# Side-chain replacements in a nanobody against YaaA

The target was the S4 domain-containing protein YaaA from an Armatimonadota bacterium.

Target sequence: MTEVPVRTGVITLGQLLKFIGMIPTGGEIKSFLMETSIKVNGEHENRRGRKLSPGDVVEVEGHEAVTLTIADM

Starting nanobody, numbered sequentially along the chain: QVQLVETGGGLVQPGGSLRLSCTASGFTLMQYLMNWVRQAPGKGLEWLSSITSSLNKTTYADSVKGRFTISRDNAKNTLYLQMNSLQPDDTAVYFCAREELSEDGFDIVYWGQGTQVTVSS

In silico complex, binder last:
């Protein structure tokens, strides 16, 4: 289980994928989401704008599951 | 308490090499997107390189691509910048910075104090 810290508020799936490095270029986000199975809290998701909060679990095909945590301060 | 401490700066001749270190305390460095940024005398901040959390994907500014390499050692909680082929216009204070993920996007909140790099004959 990989932990990703969030400092404030609600973030998007697209932001998460860039932050952890699953999407190396901005132009590939749309293609990645169309070609890759992603689940948020067990439900299929393909929108870059899907909102995520601390405690959410994101599963990306071929990768270790990610949980959102609260950033260290 | 979150802290970042840069070391490894100094005086180097043109064409030389230098490795900067940034030691993090109070957080796990690999969980965050980390950056190197520099500030030349009398100038603004210039972003140089980033390494993403978890998957270690790296990006570079055009001005340093091919000459600089960002890396990290998770066991030592330390970020590195290997700088090769240094030229006088690389003279600057170099900072490491932790990028935050928040509702407003990516934001840099924590900086080190910086380390001076001077490239001069």

All structures and binding effects here were computed from models of the complex, and none was measured.

## Design 1: glutamate 103 to arginine

Changing glutamate 103 to arginine in the binder's CDR3 was predicted to be neutral, so the starting nanobody remained the parent sequence. The parent had no reliable docking arrangement to compare against. In the variant, Arg103 formed a main-chain hydrogen bond with the backbone of target Thr8. Such a bond does not involve the side chain, which may be why reversing the charge made little difference.

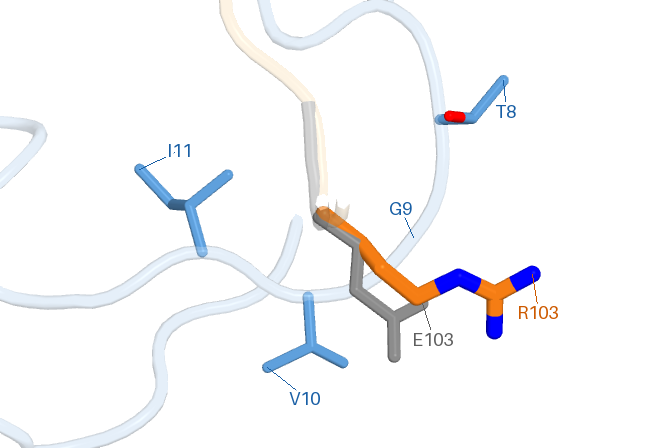
Glutamate 103 to arginine beside target Thr8, Gly9, Val10 and Ile11, with the old side chain in gray, the new one in orange and target residues in blue. The close-ups each come from a single predicted structure, whose polar contacts are dashed; the discussion ignores those that don't recur across predictions.

## Design 2: threonine 52 to valine

The replacement of threonine 52 by valine in CDR2 scored below the parent sequence and was dropped. Valine has nearly the shape of threonine, with a methyl group in place of the hydroxyl. That suggested a role for the hydroxyl, but neither complex was modelled reliably enough to show one.

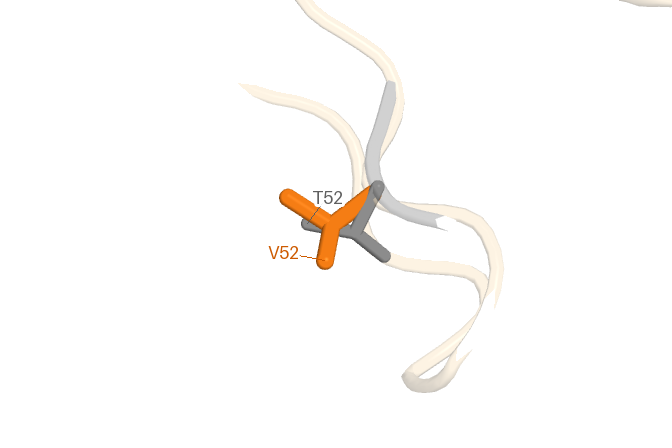
Threonine 52 to valine, with the old binder laid onto the new pose and no target residue near enough to draw.

## Design 3: glutamine 31 to leucine

Computed binding stayed about level when glutamine 31 in CDR1 was changed to leucine. Leu31 rested against target Glu3 and Pro5, whereas the glutamine's partners were uncertain. A proline ring is a reasonable neighbor for an aliphatic side chain, but the contact brought no clear advantage, and the parent sequence kept Gln31.

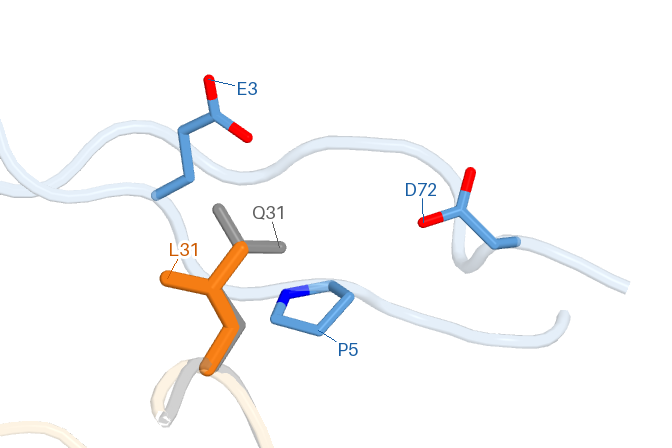
Glutamine 31 to leucine, shown with target Glu3, Pro5 and Asp72.

## Design 4: phenylalanine 106 to aspartate

In CDR3, phenylalanine 106 to aspartate was predicted to impair binding, and Phe106 stayed. The replacement traded a large aromatic ring for a small charged group that is costly to bury. Lost hydrophobic surface was a plausible cause, although neither version had a dependable placement on the target.

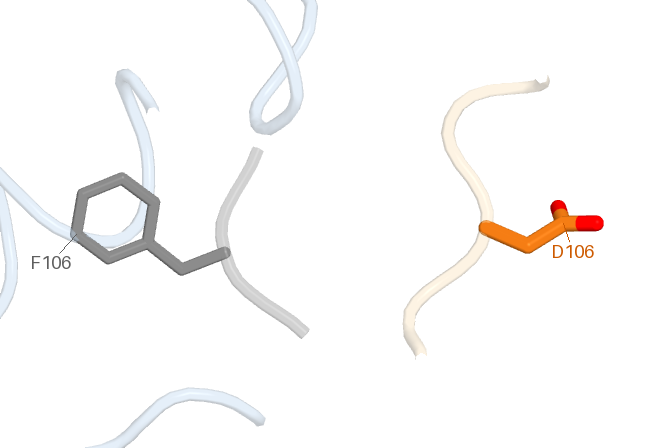
Phenylalanine 106 to aspartate, with the old binder superimposed on the new pose and no target residue within drawing range.

## Design 5: glutamine 31 to phenylalanine

Changing glutamine 31 to phenylalanine was predicted to be deleterious and was not carried forward. Like the parent, this variant gave no trustworthy contacts. Since leucine had been tolerated at this CDR1 position, the bulk or rigidity of the ring seemed a likelier problem than hydrophobicity itself.

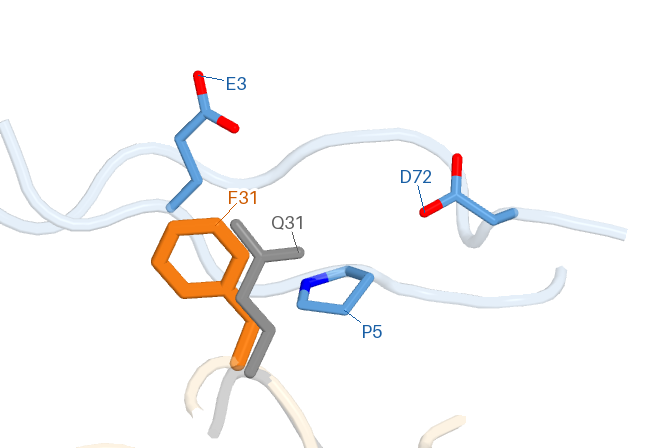
Glutamine 31 to phenylalanine near target Glu3, Pro5 and Asp72.

## Design 6: phenylalanine 27 to glutamate

With phenylalanine 27 changed to glutamate, computed binding went down, so the parent sequence stood. An aromatic residue at this point in CDR1 often supports the loop's shape, and a carboxylate would be a poor substitute. That remained a general inference, because the docking was uncertain both before and after.

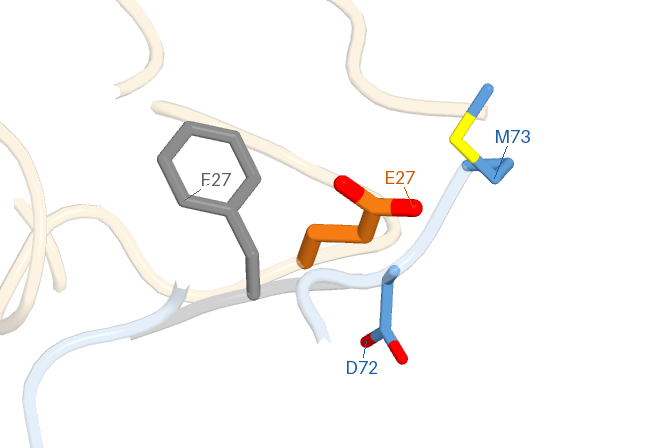
Phenylalanine 27 to glutamate, with target Asp72 and Met73.

## Design 7: glutamate 103 to asparagine

Glutamate 103 to asparagine scored about the same as the parent sequence and was not adopted. Asn103 made the backbone-to-backbone hydrogen bond with target Thr8 seen for arginine, hydrogen-bonded further to that residue, and lay against target Gly9. With acidic, basic and neutral side chains all ranking alike, charge appeared to matter little at this CDR3 position.

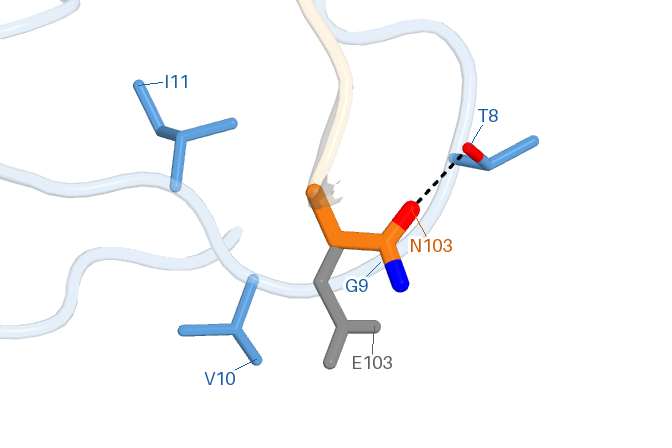
Glutamate 103 to asparagine alongside target Thr8, Gly9, Val10 and Ile11.

## Design 8: glutamate 100 to aspartate

Shortening glutamate 100 to aspartate in CDR3 was predicted to improve binding greatly, and this design became the parent sequence. Where the starting nanobody had no well-defined position, Asp100 now sat against target Arg7 and formed a salt bridge with it.

Both side chains are negatively charged and differ by a single methylene, so the gain probably came from geometry. The shorter, less flexible aspartate may hold its carboxylate where the arginine can reach it while letting the rest of CDR3 settle against that target loop.

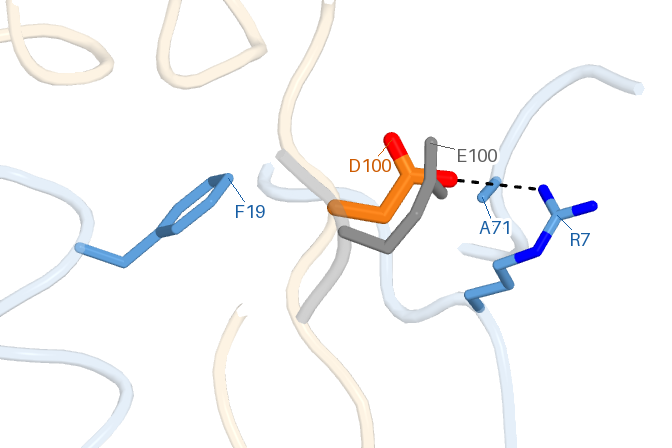
Glutamate 100 to aspartate, shown with target Arg7, Phe19 and Ala71.

## Design 9: serine 102 to glutamine

On the Asp100 parent, serine 102 to glutamine was predicted to be deleterious and was discarded. Both side chains at this CDR3 position only grazed target Arg7, Thr8, Ile11 and Gln15, so the local contacts did not explain the result.

The differences lay elsewhere. Binder Leu101 gained contact with target Leu16, and binder Phe106 with target Gln15. In CDR2, however, Ser54 lost its packing against target Ile20, and Leu55 lost its backbone hydrogen bond to the same residue. The longer side chain may have shifted the nanobody in favor of CDR3 at a greater cost to CDR2.

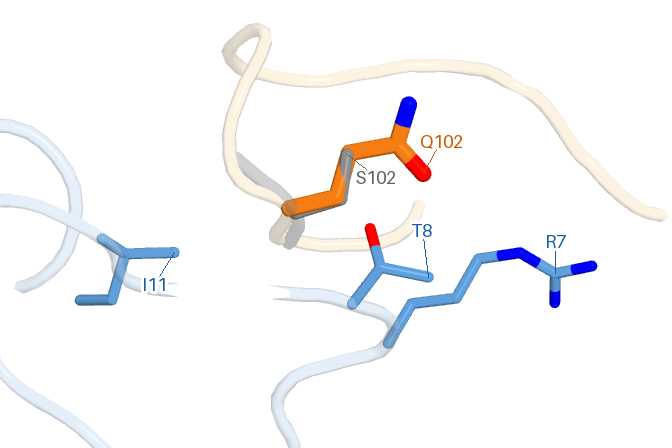
Serine 102 to glutamine beside target Arg7, Thr8 and Ile11.

## Design 10: serine 54 to isoleucine

Computed binding went up when serine 54 in CDR2 was changed to isoleucine, and Ile54 joined Asp100 in the parent sequence. The serine had contacted only target Ile20. Isoleucine kept that contact and extended to Thr2 and Val4 on a target strand, so its branched hydrocarbon probably covered a nonpolar patch that serine was too small and polar to use.

Binder Leu55 also picked up target Gly21, and binder Leu101 picked up target Leu16. A hydrogen bond from binder Gln31 to target Glu3 disappeared, apparently an affordable loss.

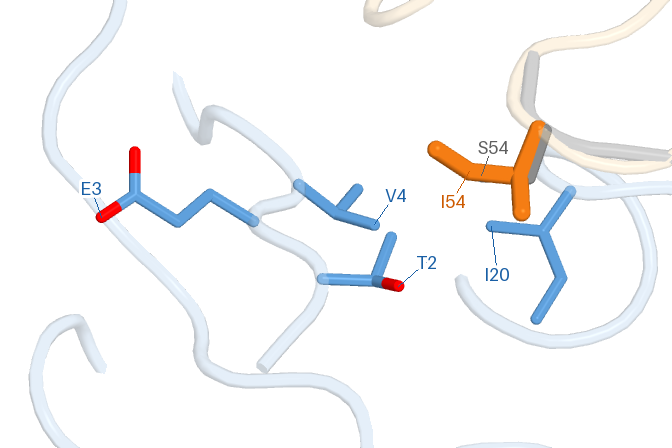
Serine 54 to isoleucine among target Thr2, Glu3, Val4 and Ile20.

## Design 11: leucine 101 to histidine

Leucine 101 to histidine in CDR3 scored far below the parent sequence and was rejected. Leu101 had hydrogen-bonded through its backbone to the backbone of target Arg7, with its side chain nestled among target Ile11, Gln15, Leu16 and Phe19. With histidine, the complex could no longer be modelled with confidence. A flat, polar imidazole probably fitted poorly into this largely hydrophobic site between loop and helix, which pointed to Leu101 as an anchor.

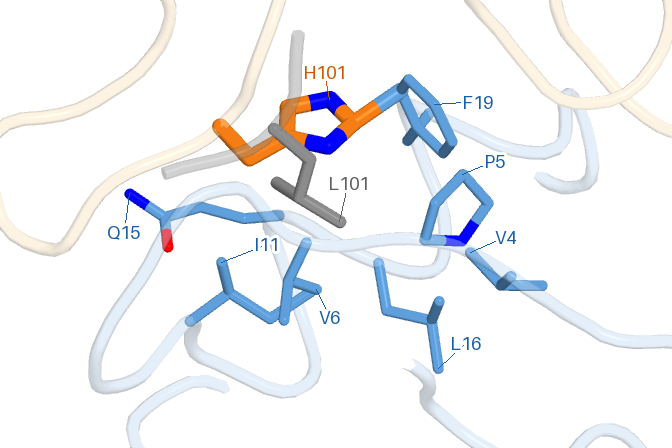
Leucine 101 to histidine, with target residues including Ile11, Gln15, Leu16 and Phe19.

## Design 12: leucine 55 to serine

Changing leucine 55 to serine in CDR2 was predicted to impair binding severely, so the leucine was retained. Leu55 had lain against target Ile20, Gly21, Met22 and His63. Serine preserved the main-chain hydrogen bond with Ile20 and added a hydrogen bond to that residue's backbone, but its packing shrank to Gly21 alone. The new polar contact seemingly could not repay the lost nonpolar surface, perhaps because a hydroxyl already bonds well with water in the unbound state.

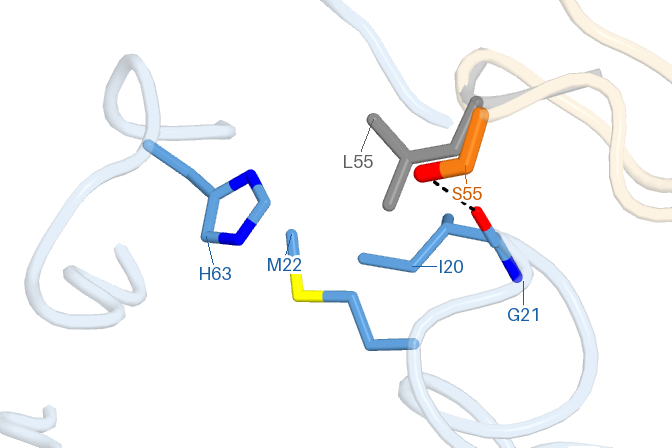
Leucine 55 to serine next to target Ile20, Gly21, Met22 and His63.

## Design 13: lysine 57 to arginine

Lysine 57 to arginine, also in CDR2, was predicted to be beneficial and entered the parent sequence. The lysine had simply leaned on target Gly21. Arg57 kept that contact, hydrogen-bonded to the backbone of target Gly21 and Met22, and stretched along target Ile23 and Pro24.

As the charge was unchanged, the likely advantage was the guanidinium group. It is broad, planar and rich in hydrogen-bond donors, which suits a loop with exposed carbonyls.

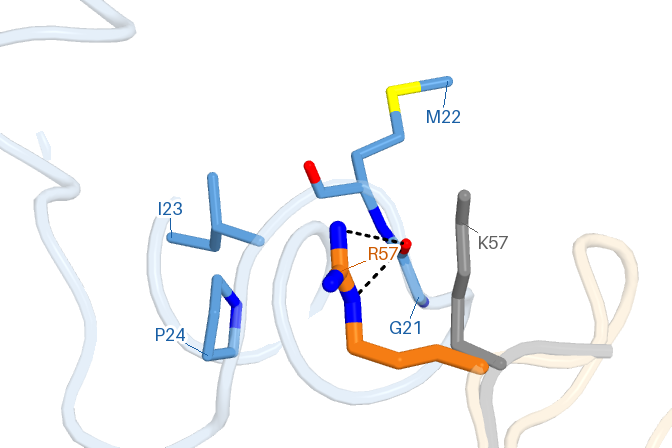
Lysine 57 to arginine, shown with target Gly21, Met22, Ile23 and Pro24.

## Design 14: threonine 52 to asparagine

When threonine 52 was changed to asparagine, computed binding went down sharply, and the parent sequence was left as it was. Thr52 had rested on target Gly21, while the variant had no reliable docking arrangement. Packing against a glycine means approaching the main chain closely, with little room for a different shape. Valine had also been unfavorable on the starting nanobody, so this CDR2 position may need both the compact branching and the hydroxyl of threonine.

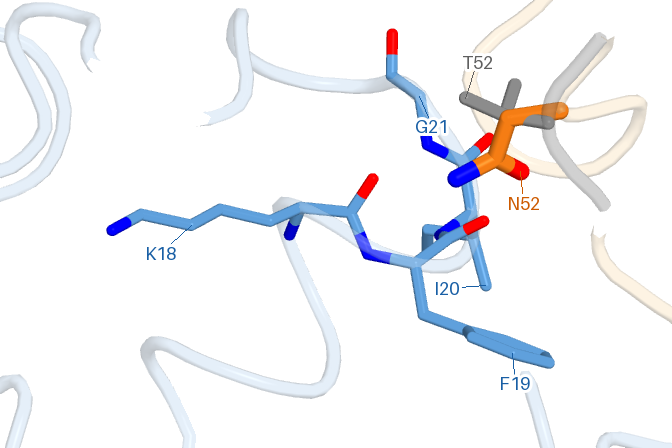
Threonine 52 to asparagine, with the variant laid onto the earlier design's pose near target Lys18, Phe19, Ile20 and Gly21.

## Design 15: serine 53 to tryptophan

The replacement of serine 53 by tryptophan was predicted to be strongly deleterious and was set aside. Ser53 had tucked against target Phe19 and Ile20, its backbone hydrogen-bonded to that of Phe19. No convincing complex was obtained with tryptophan. The two main chains ran close together here, and the large indole most likely prevented that approach by CDR2.

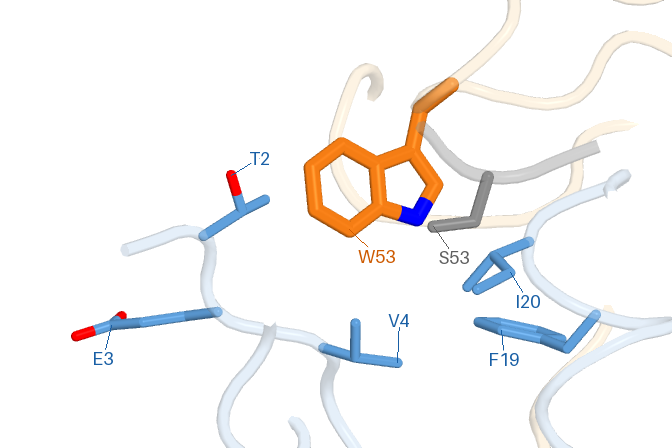
Serine 53 to tryptophan, with target Thr2, Glu3, Val4, Phe19 and Ile20.

## Design 16: glutamate 99 to threonine

Glutamate 99 to threonine in CDR3 scored above the parent sequence and was carried forward. Either residue made only glancing contact with target Phe19, and binder Phe106 lost its packing against target Gln15, so the contacts did not account for the gain. Removing a charge near a hydrophobic surface may have helped, or the branched threonine may have steadied the loop.

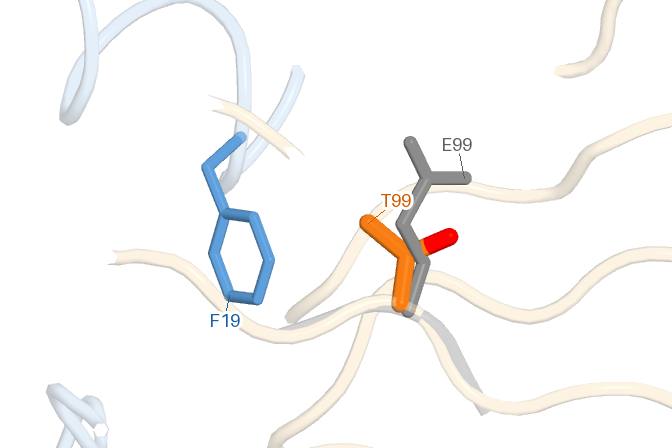
Glutamate 99 to threonine near target Phe19.

## Design 17: serine 102 to glycine

Trimming serine 102 to glycine was predicted to be neutral, and the parent sequence kept its serine. Gly102 brushed target Arg7, Thr8, Ile11 and Gln15 as serine had, and also came within reach of target Val6. Taken with the glutamine result, this suggested that the position favored a small residue and gained little from the hydroxyl.

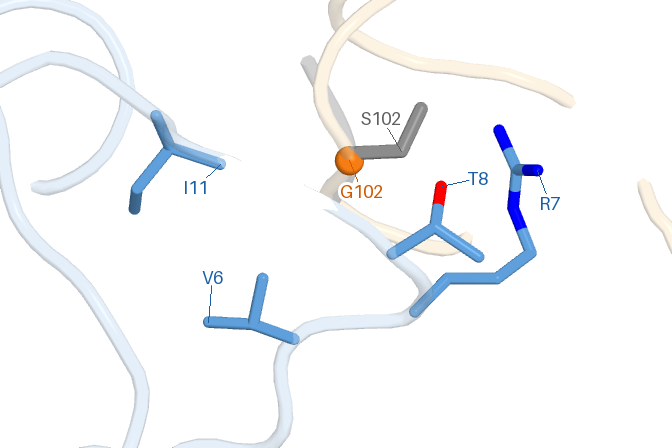
Serine 102 to glycine beside target Val6, Arg7, Thr8 and Ile11.

## Design 18: aspartate 104 to asparagine

Aspartate 104 to asparagine in CDR3 left computed binding essentially unchanged and was not kept. Asp104 had only skimmed target Gln15, and Asn104 had no consistent partner on the target. The position probably faced mostly solvent, where removing a charge would matter little.

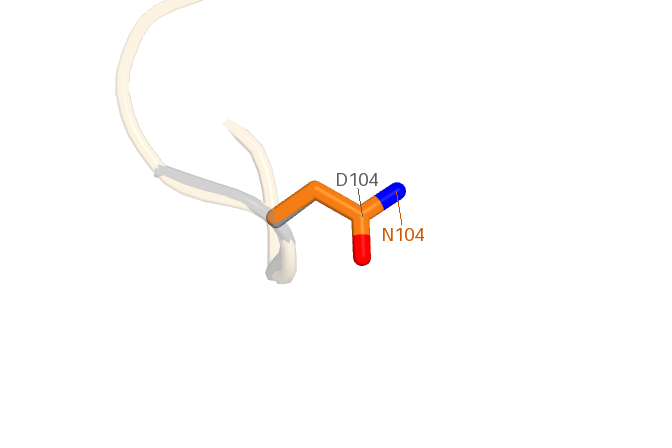
Aspartate 104 to asparagine, with no target residue close enough to be shown.

## The final design and what the predictions favor

The best design overall was design 16, which scored far above the starting nanobody and gave a confidently predicted interface. It combined serine 54 to isoleucine, lysine 57 to arginine, glutamate 99 to threonine and glutamate 100 to aspartate.

Final sequence: QVQLVETGGGLVQPGGSLRLSCTASGFTLMQYLMNWVRQAPGKGLEWLSSITSILNRTTYADSVKGRFTISRDNAKNTLYLQMNSLQPDDTAVYFCARTDLSEDGFDIVYWGQGTQVTVSS

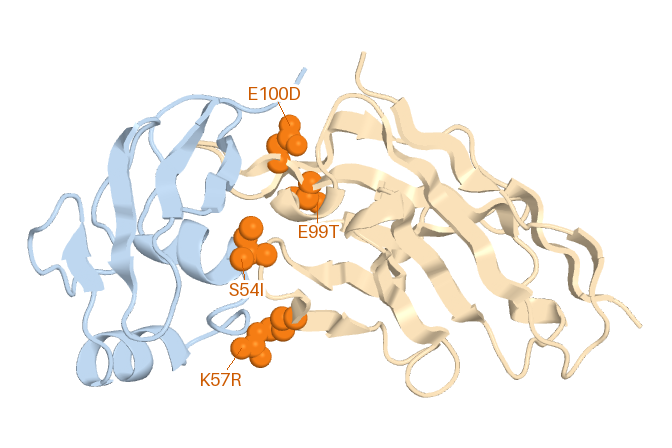
The whole final complex, with the target in pale blue, the binder in pale orange and the side chains that differ from the start as orange spheres.

In this model, CDR3 gathered around target Arg7, with salt bridges from Asp100 and Asp107, a backbone hydrogen bond from Leu101 and packing from Val109. Target Phe19 was a hydrophobic hub, contacted by binder Leu33, Ser53, Leu101 and Phe106, and CDR2 followed the target chain from there to Pro24. Binder Val2, Phe27, Tyr32 and Arg98 met the target's C-terminal tail around Asp72. The presence of Phe27 and Phe106 in this interface was consistent with the poor showing of their acidic replacements.

In CDR3, the predictions favor a short acidic side chain at position 100 to pair with target Arg7, leucine at 101 for the hydrophobic site, and threonine over glutamate at 99. In CDR2, they favor threonine at 52 and a small residue at 53 where the backbones meet, aliphatic side chains at 54 and 55, and arginine at 57 to reach the target loop's carbonyls. Binder positions 103 and 104 tolerated the replacements tried. The models argue against bulky residues at binder positions 53 and 102, phenylalanine at 31, acids in place of the aromatic rings at 27 and 106, and polar substitutes for the leucines at 55 and 101.